Substitutions in a minibinder against a Belliella Zn-ribbon protein

The target was a DUF2116 family Zn-ribbon domain-containing protein from Belliella.

Target sequence: MIIEKRYCKKCNEPIYGRSDKVFCDDGCRNAYNNIHRKETNDCVVKIYKQLRLNRKILEKIYTGGVGNVRVPRNKMLKLGYNFLYLTNFQVDYKGDQYEYCFDYGYLVLDKDWVLVVKDMFE

Starting binder sequence: DDDVEFLRRFLDRVLRRARRSRRGRRLLRRRERIVRNASPEERLFLELILHHRFTRLARDNGDADFALFQ

Predicted starting complex, target first:
């Protein structure tokens, strides 16, 4: 059997053994996977954190009232809402535009006001 | 932990809603080709990124037909 020299994906040292072995040991495998996951997660974490903050702001406004809640756009900005971040965008049968962060969202009323709503559909 | 399960629940809802329409099913097939080589764990996070970016792009371009199926 001809054994070709292979190198660990993490530390780049020679590895020996089965031809499907990619890492020296579990330590290098775990370290490599953690680095790769961290790079992917940095982008996701930034997007996810803002989406969750947006959702929390909408949830607090919604649960602090009775039914849908009319609120100034500027109030949402002061609470840390970022209107560039959404998970869903809907237009209903009347042509009204809704924008959501997960299960909470708002209807655009005009340039200064929104109506905070909860997505009740499953 | 709790964030992973929260994301899984949300993305399952997105899938159910999108499968209701022909345009939604077409979008899901396009997304599947992008993520098909990802591990199950990587797929969850990639799907969130893709969903966010496509939704934002559709809104910015005024694509009301896309929005009706999200």
């Amino acid at each position: 059997m001809i054994i070709e020299k292979r190198y660990c994906k993490k530390c780049n040292e020679p590895i020996y053994g089965r031809s499907d072995k990619v890492f020296c040991d579990d330590g290098c495998r775990n370290a490599y996977n953690n680095i790769h996951r961290k790079e992917t997660n940095d982008c996701v974490v930034k997007i996810y954190k803002q989406l969750r903050l947006n959702r929390k702001i909408l949830e607090k406004i919604y649960t602090g009232g009775v039914g849908n809640v009319r609120v100034p756009r500027n109030k949402m900005l002061k609470l840390g809402y970022n209107f560039l971040y959404l998970t869903n965008f809907q237009v209903d049968y009347k042509g009204d535009q809704y924008e959501y962060c997960f299960d909470y969202g708002y209807l655009v009323l005009d340039k200064d006001w929104v109506l905070v709503v909860k997505d009740m559909f499953e | 932990d709790d964030d992973v399960e929260f994301l899984r629940r949300f993305l399952d809802r997105v899938l159910r809603r999108a499968r209701r329409s022909r345009r939604g099913r077409r979008l899901l097939r396009r997304r599947e080709r992008i993520v098909r080589n990802a591990s199950p764990e990587e797929r969850l996070f990639l799907e969130l990124i893709l969903h966010h970016r496509f939704t934002r792009l559709a809104r910015d371009n005024g694509d009301a037909d896309f929005a009706l199926f999200q």

Nothing was measured in a lab: every structure and every effect on binding was a computed prediction.

The R56V variant's predicted grip on the target was far looser than the starting design's. In the binder's third helix, R56 had rested against target L84 and L86. Valine's shorter reach may have mattered in this sequence, but the variant could not be placed reliably enough to tell. The starting design remained the current lead.

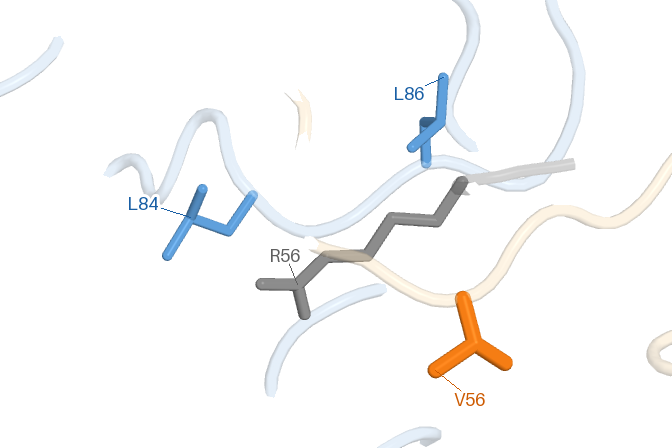
R56V laid onto the earlier pose near target L84 and L86, with the old side chain gray, the new one orange and target residues blue. Throughout, dashed lines are the polar contacts of just the one model drawn; the text counts only contacts that most of the models share.

According to the structural model, I49A/A64H/A67N greatly increased binding, and this variant became the current lead. In helix 3, A49 still met target V44. In helix 4, H64 kept the contact with target V91, while N67 only grazed target F89 and Q90, where alanine had packed. Binder F45 gained contact with target Y48, and binder L48 with target L51 and F102. A smaller residue at 49 may have let helix 3 settle closer, though no substitution was tested alone.

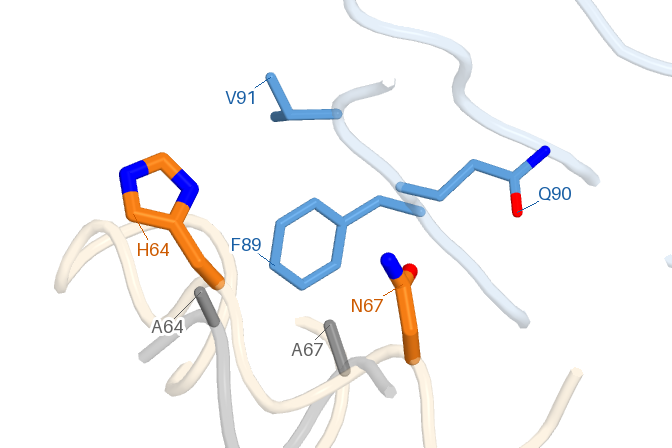
A67N and A64H near target F89, Q90 and V91, with the old binder laid onto the new pose.

Introduced into the current lead, F6Y/R56K/A58P produced a large loss in predicted binding and was dropped. F6 in helix 1 had lain against target R52, R55 and F102, binder R56 against target L84 and L86, and binder A58 against target F89. No dependable pose emerged. Proline lacks the backbone NH needed within a helix, making A58P a plausible but unproven cause.

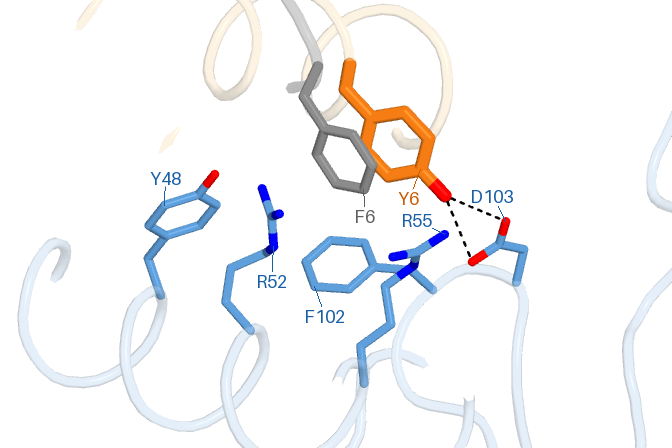
F6Y with target Y48, R52, R55, F102 and D103.

The R13T/E42M/Q70E variant's modelled grip was about as tight as before, so the lead stayed. T13 in helix 1 made a hydrogen bond to the backbone of target E122, which arginine had only brushed. M42 in helix 3 still touched target N41 but lost glutamate's hydrogen bond, and the terminal E70 drew back from target Q90. Small gains and losses may have cancelled.

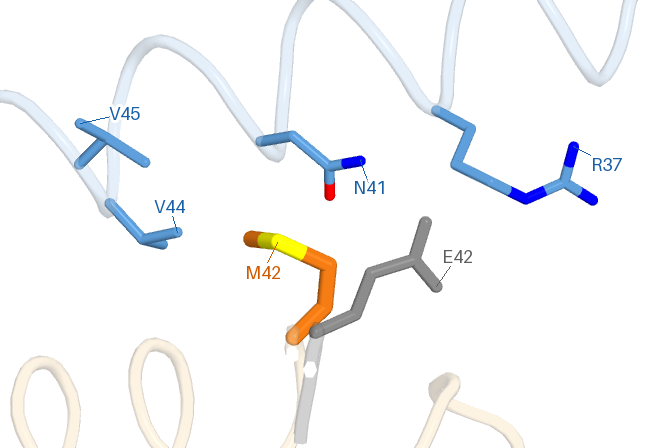
E42M with target R37, N41, V44 and V45.

The model indicated that F6Y/E42V/L48E sharply decreased binding, leaving no trustworthy pose, and the variant was discarded. Binder L48 had nestled among target Y48, L51 and F102, where burying a charge would probably be costly. However, valine also removed the group that bonded to target N41, and F6Y added a hydroxyl near target R52, R55 and F102, so the blame could not be assigned.

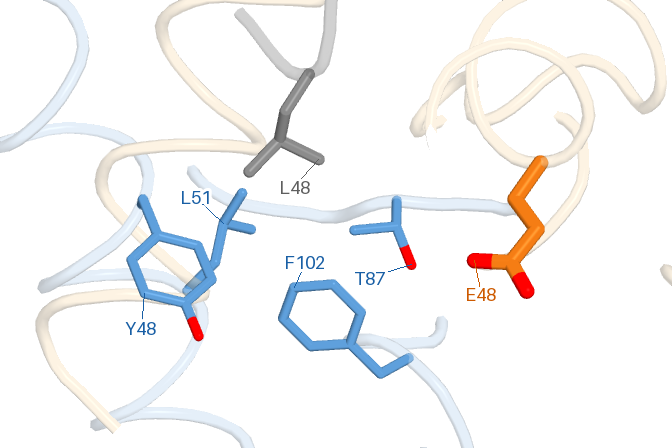
L48E laid onto the earlier pose among target Y48, L51, T87 and F102.

Placed in the current lead, T55M produced a gain in predicted binding and was carried forward. Threonine in helix 3 had contacted target L86, T87 and N88, whereas methionine contacted T87 and N88, so the contacts did not explain the gain. Methionine suits a helix better than the beta-branched threonine, and its flexible, nonpolar chain may have fitted this strand better.

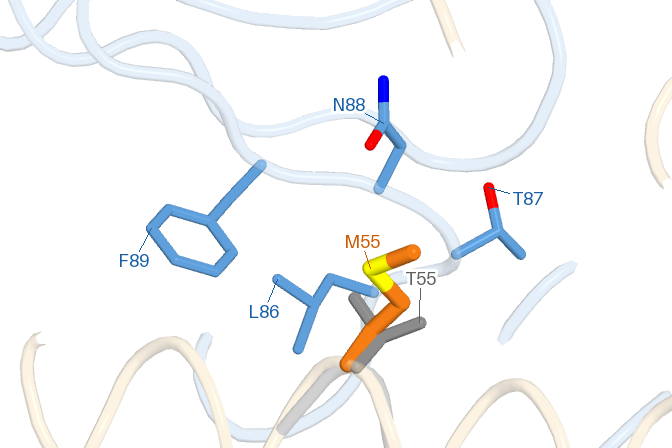
T55M with target L86, T87, N88 and F89.

The L7F/F10M/R16Q variant's computed grip was much looser, and these helix 1 substitutions were not kept. F7 reached beyond target Y48 to R52, R55 and F102, while M10 left target T87 for D103 and F121, retaining F102. Position 16 had no stable partner either way. Binder D3 lost its hold on target Y48, and binder F6 its packing on target R52, suggesting that the new contacts displaced more useful ones.

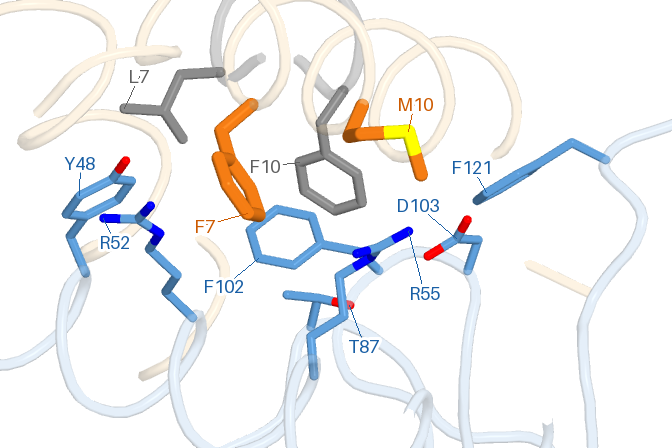
L7F and F10M with target Y48, R52, R55, T87, F102, D103 and F121.

In the structural model, E42Y/R59E/D63I greatly decreased binding, and the lead was unchanged. Binder E42 had formed a salt bridge with target R37, while R59 in helix 3 had paired with target E99 and bonded to the backbone of target F83. The binder's loop residue D63 had hardly touched the target. Reversing the charge at 59 could have repelled E99, but there was no reliable pose to confirm it.

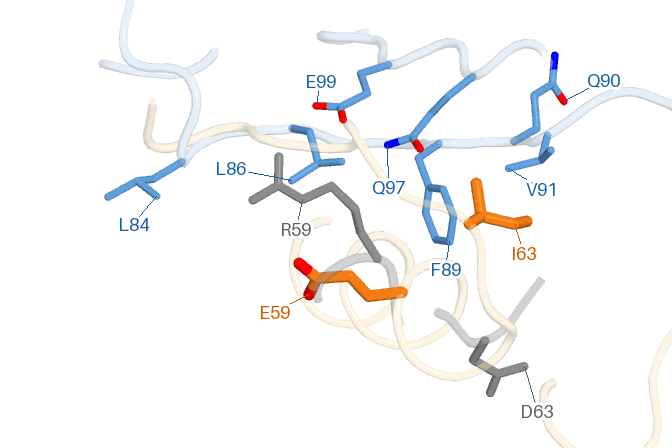
R59E and D63I laid onto the earlier pose near target L84, L86, F89, Q90, V91, Q97 and E99.

Added to the current lead, F10Y/E41R/R56V brought a predicted gain in binding, and all three were carried forward. Y10 preserved the ring's packing on target T87 and F102 and added a hydrogen bond to T87. Position 41 in helix 3 still had no lasting contact, and V56 kept target L86 but not L84. Binder F66 replaced H64 against target V91. The new hydrogen bond was an attractive explanation, though it was not isolated. R56V had been very damaging alone in the starting design, so its effect apparently depended on the surrounding sequence.

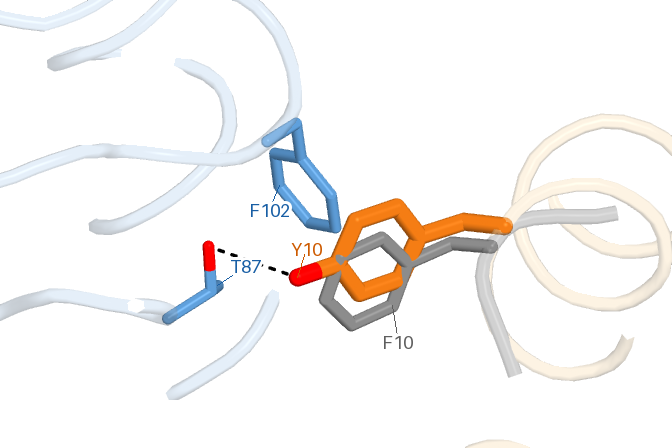
F10Y with target T87 and F102.

The E42D/H51P/R59F variant was predicted to hold the target far more loosely and was rejected. In helix 3, H51 had bonded to the backbone of target T87, R59 had paired with target E99, and E42 with target R37. No credible pose was found, but proline may have distorted the helix, phenylalanine could not form a salt bridge, and aspartate had less reach.

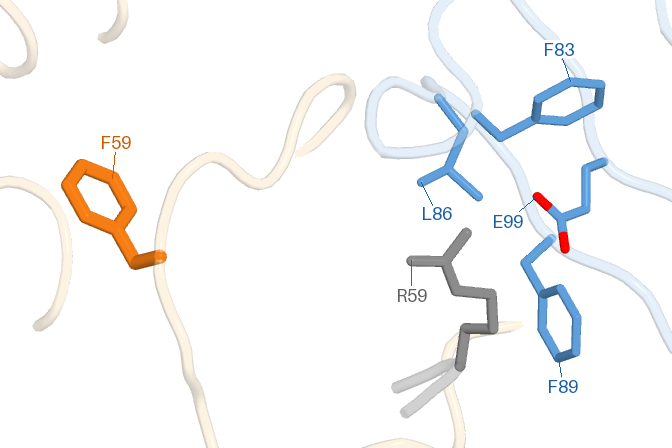
R59F laid onto the earlier pose near target F83, L86, F89 and E99.

According to the model, F45L left binding essentially unaffected, and the lead kept F45. Leucine lay against target V44 and Y48 as phenylalanine had, suggesting that this helix 3 position needed hydrophobic bulk more than an aromatic ring.

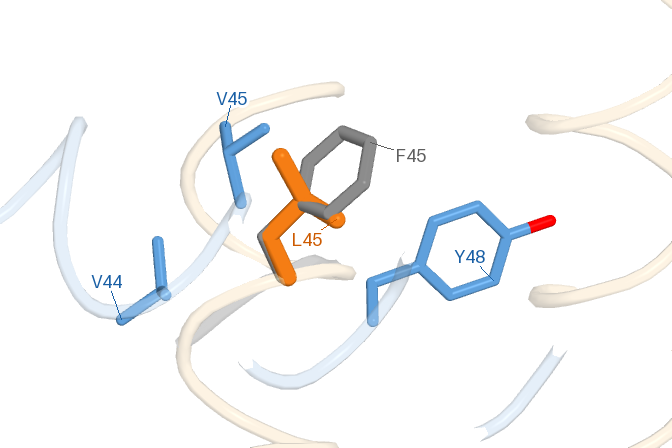
F45L with target V44, V45 and Y48.

Introduced into the current lead, D3E/H51L/L57R produced a loss in computed binding and was set aside. In helix 1, E3 still touched target Y48 but lost aspartate's hydrogen bond to it and the salt bridge to target R52. L51 merely rested on target T87, where histidine had bonded to the backbone, and position 57 remained without a steady partner. Binder F66 and Q70 also lost packing on target V91 and Q90, respectively. The missing polar bonds probably contributed: preserving a charge had not preserved its geometry.

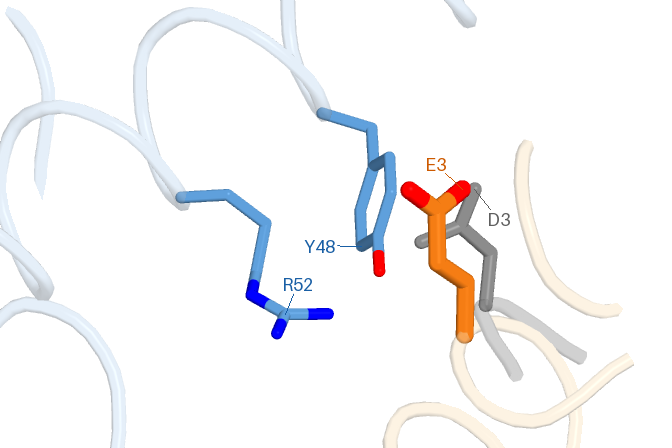
D3E with target Y48 and R52.

The Y10F/E42S/M55Q variant's modelled grip was looser, so the lead held. F10 gave up the hydrogen bond to target T87, and S42 lost the bonds to target R37 and N41. Q55 kept methionine's contacts and added a hydrogen bond to the backbone of target F89, but any benefit from it was apparently outweighed.

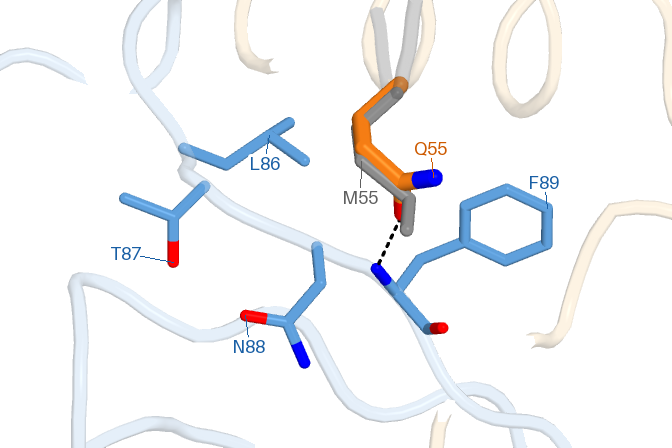
M55Q with target L86, T87, N88 and F89.

By the model's account, F45L/A49V/M55Q greatly decreased binding, and none of them was retained. L45 now met target V44 without Y48, V49 reached target I47 as well as V44, and Q55 again bonded to the backbone of target F89. Near the binder's C-terminus, F66 left target F89 and V91 while N67 and F69 gained contacts. Since F45L alone had been tolerated, the likelier causes were extra bulk at 49, polarity at 55, or the combination.

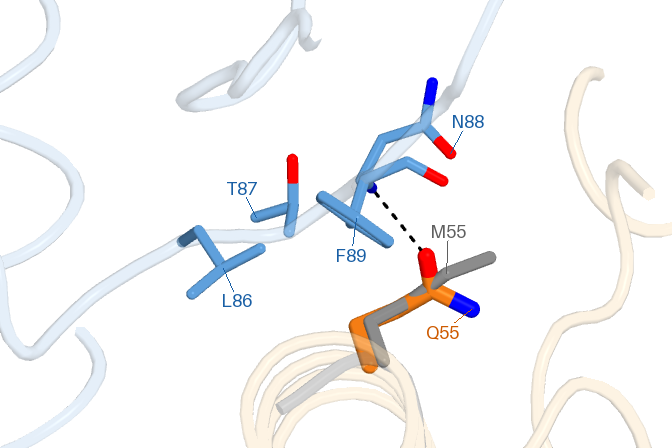
M55Q beside target L86, T87, N88 and F89.

Made in the current lead, L46T produced no clear change in predicted binding and was not adopted. Both side chains only skimmed target V44, consistent with this helix 3 position lying at the edge of the interface.

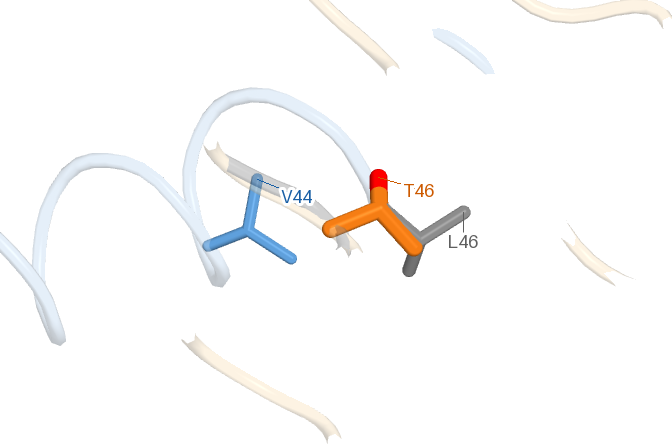
L46T with target V44.

The E42N variant's predicted grip was hardly tighter or looser than before, and E42 stayed. Asparagine lost the salt bridge to target R37 and the hydrogen bond to target N41, which it barely reached. Those bonds seemed to contribute little, perhaps because water could satisfy the same groups.

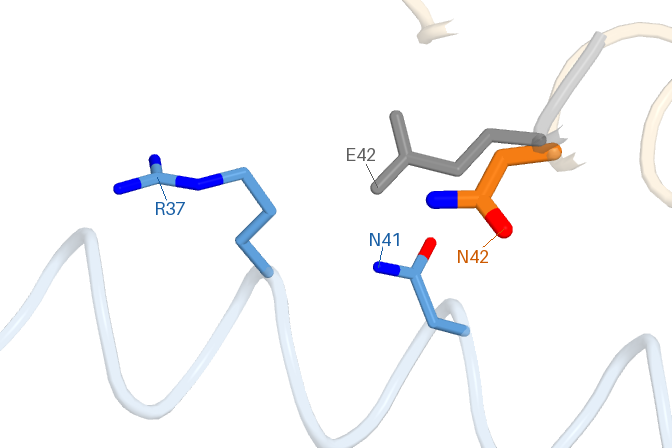
E42N with target R37 and N41.

According to the structural model, A38R left binding about the same, and it was not taken up. Alanine in this binder loop had made no steady contact. Arginine formed a hydrogen bond to target N41 but brought its positive charge near target R37, possibly offsetting the benefit. Binder L7 also gained contact with target F102.

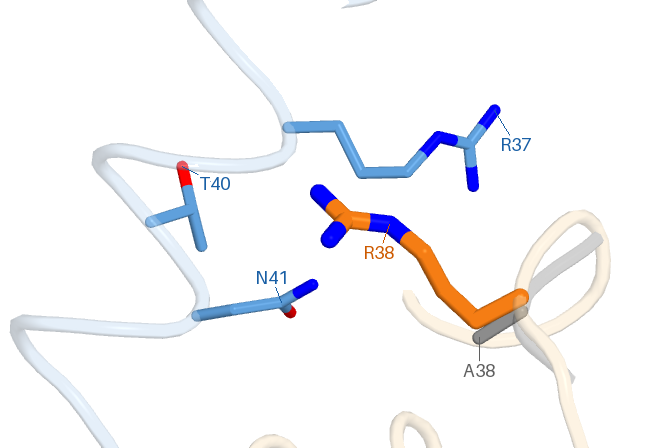
A38R with target R37, T40 and N41.

Put into the current lead, F45N produced a large predicted loss in binding and was discarded. Asparagine kept target V44 but lost Y48, and the distant binder F66 came away from target F89 and V91. Set beside the tolerated leucine, this suggested that position 45 needed a nonpolar side chain able to span both V44 and Y48.

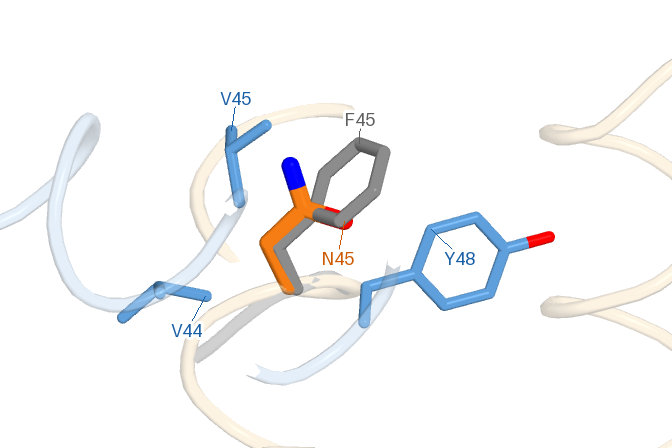
F45N with target V44, V45 and Y48.

The F6H/R13W/L46K variant's computed grip was far looser, leaving the lead in place. H6 formed a hydrogen bond to target R52 but lost phenylalanine's contact with target R55. W13 newly engaged target F121, and K46 only brushed target N41 and V44. Binder Y10 gained hydrogen bonds, while binder F66 again left target F89 and V91. Lost hydrophobic packing may have outweighed the added bonds, though the substitutions could not be separated.

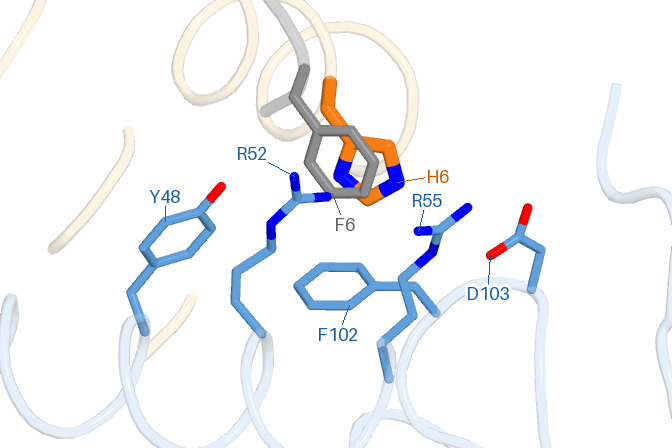
F6H with target Y48, R52, R55, F102 and D103.

The best design overall carried F10Y/E41R/I49A/T55M/R56V/A64H/A67N. Its interface was modelled with confidence, and its predicted binding was far better than the starting design's.

Final binder sequence: DDDVEFLRRYLDRVLRRARRSRRGRRLLRRRERIVRNASPRERLFLELALHHRFMVLARDNGDHDFNLFQ

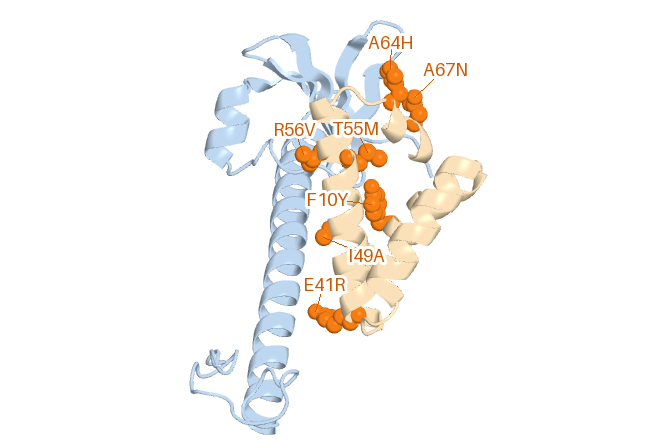
The whole final complex, with the target pale blue, the binder pale orange and side chains that differ from the start as orange spheres.

The predictions favored a binder that covered target V44, Y48, L51 and F102 with nonpolar side chains: phenylalanine or leucine at binder position 45, leucine at 48, a small alanine at 49, and aromatic rings at 6 and 10. Along target L86 to V91, they favored methionine at binder position 55, packing by binder F66, and hydrogen bonds from binder Y10, H51 and H52. The best design also kept salt bridges from binder D3 to target R52 and from binder R59 to target E99. Of these preferences, only those at 45 and 55 rested on single substitutions; the others were inferred from combined substitutions or modelled contacts.

Binder positions 38, 42 and 46 tolerated the single substitutions tried, while valine at 56 depended on context. The predictions disfavored a small polar residue at 45 and, less certainly, a charge at 48, proline within helix 3, and replacement of D3, F6, H51 or R59. They did not reward extra hydrogen bonds gained while hydrophobic packing was lost.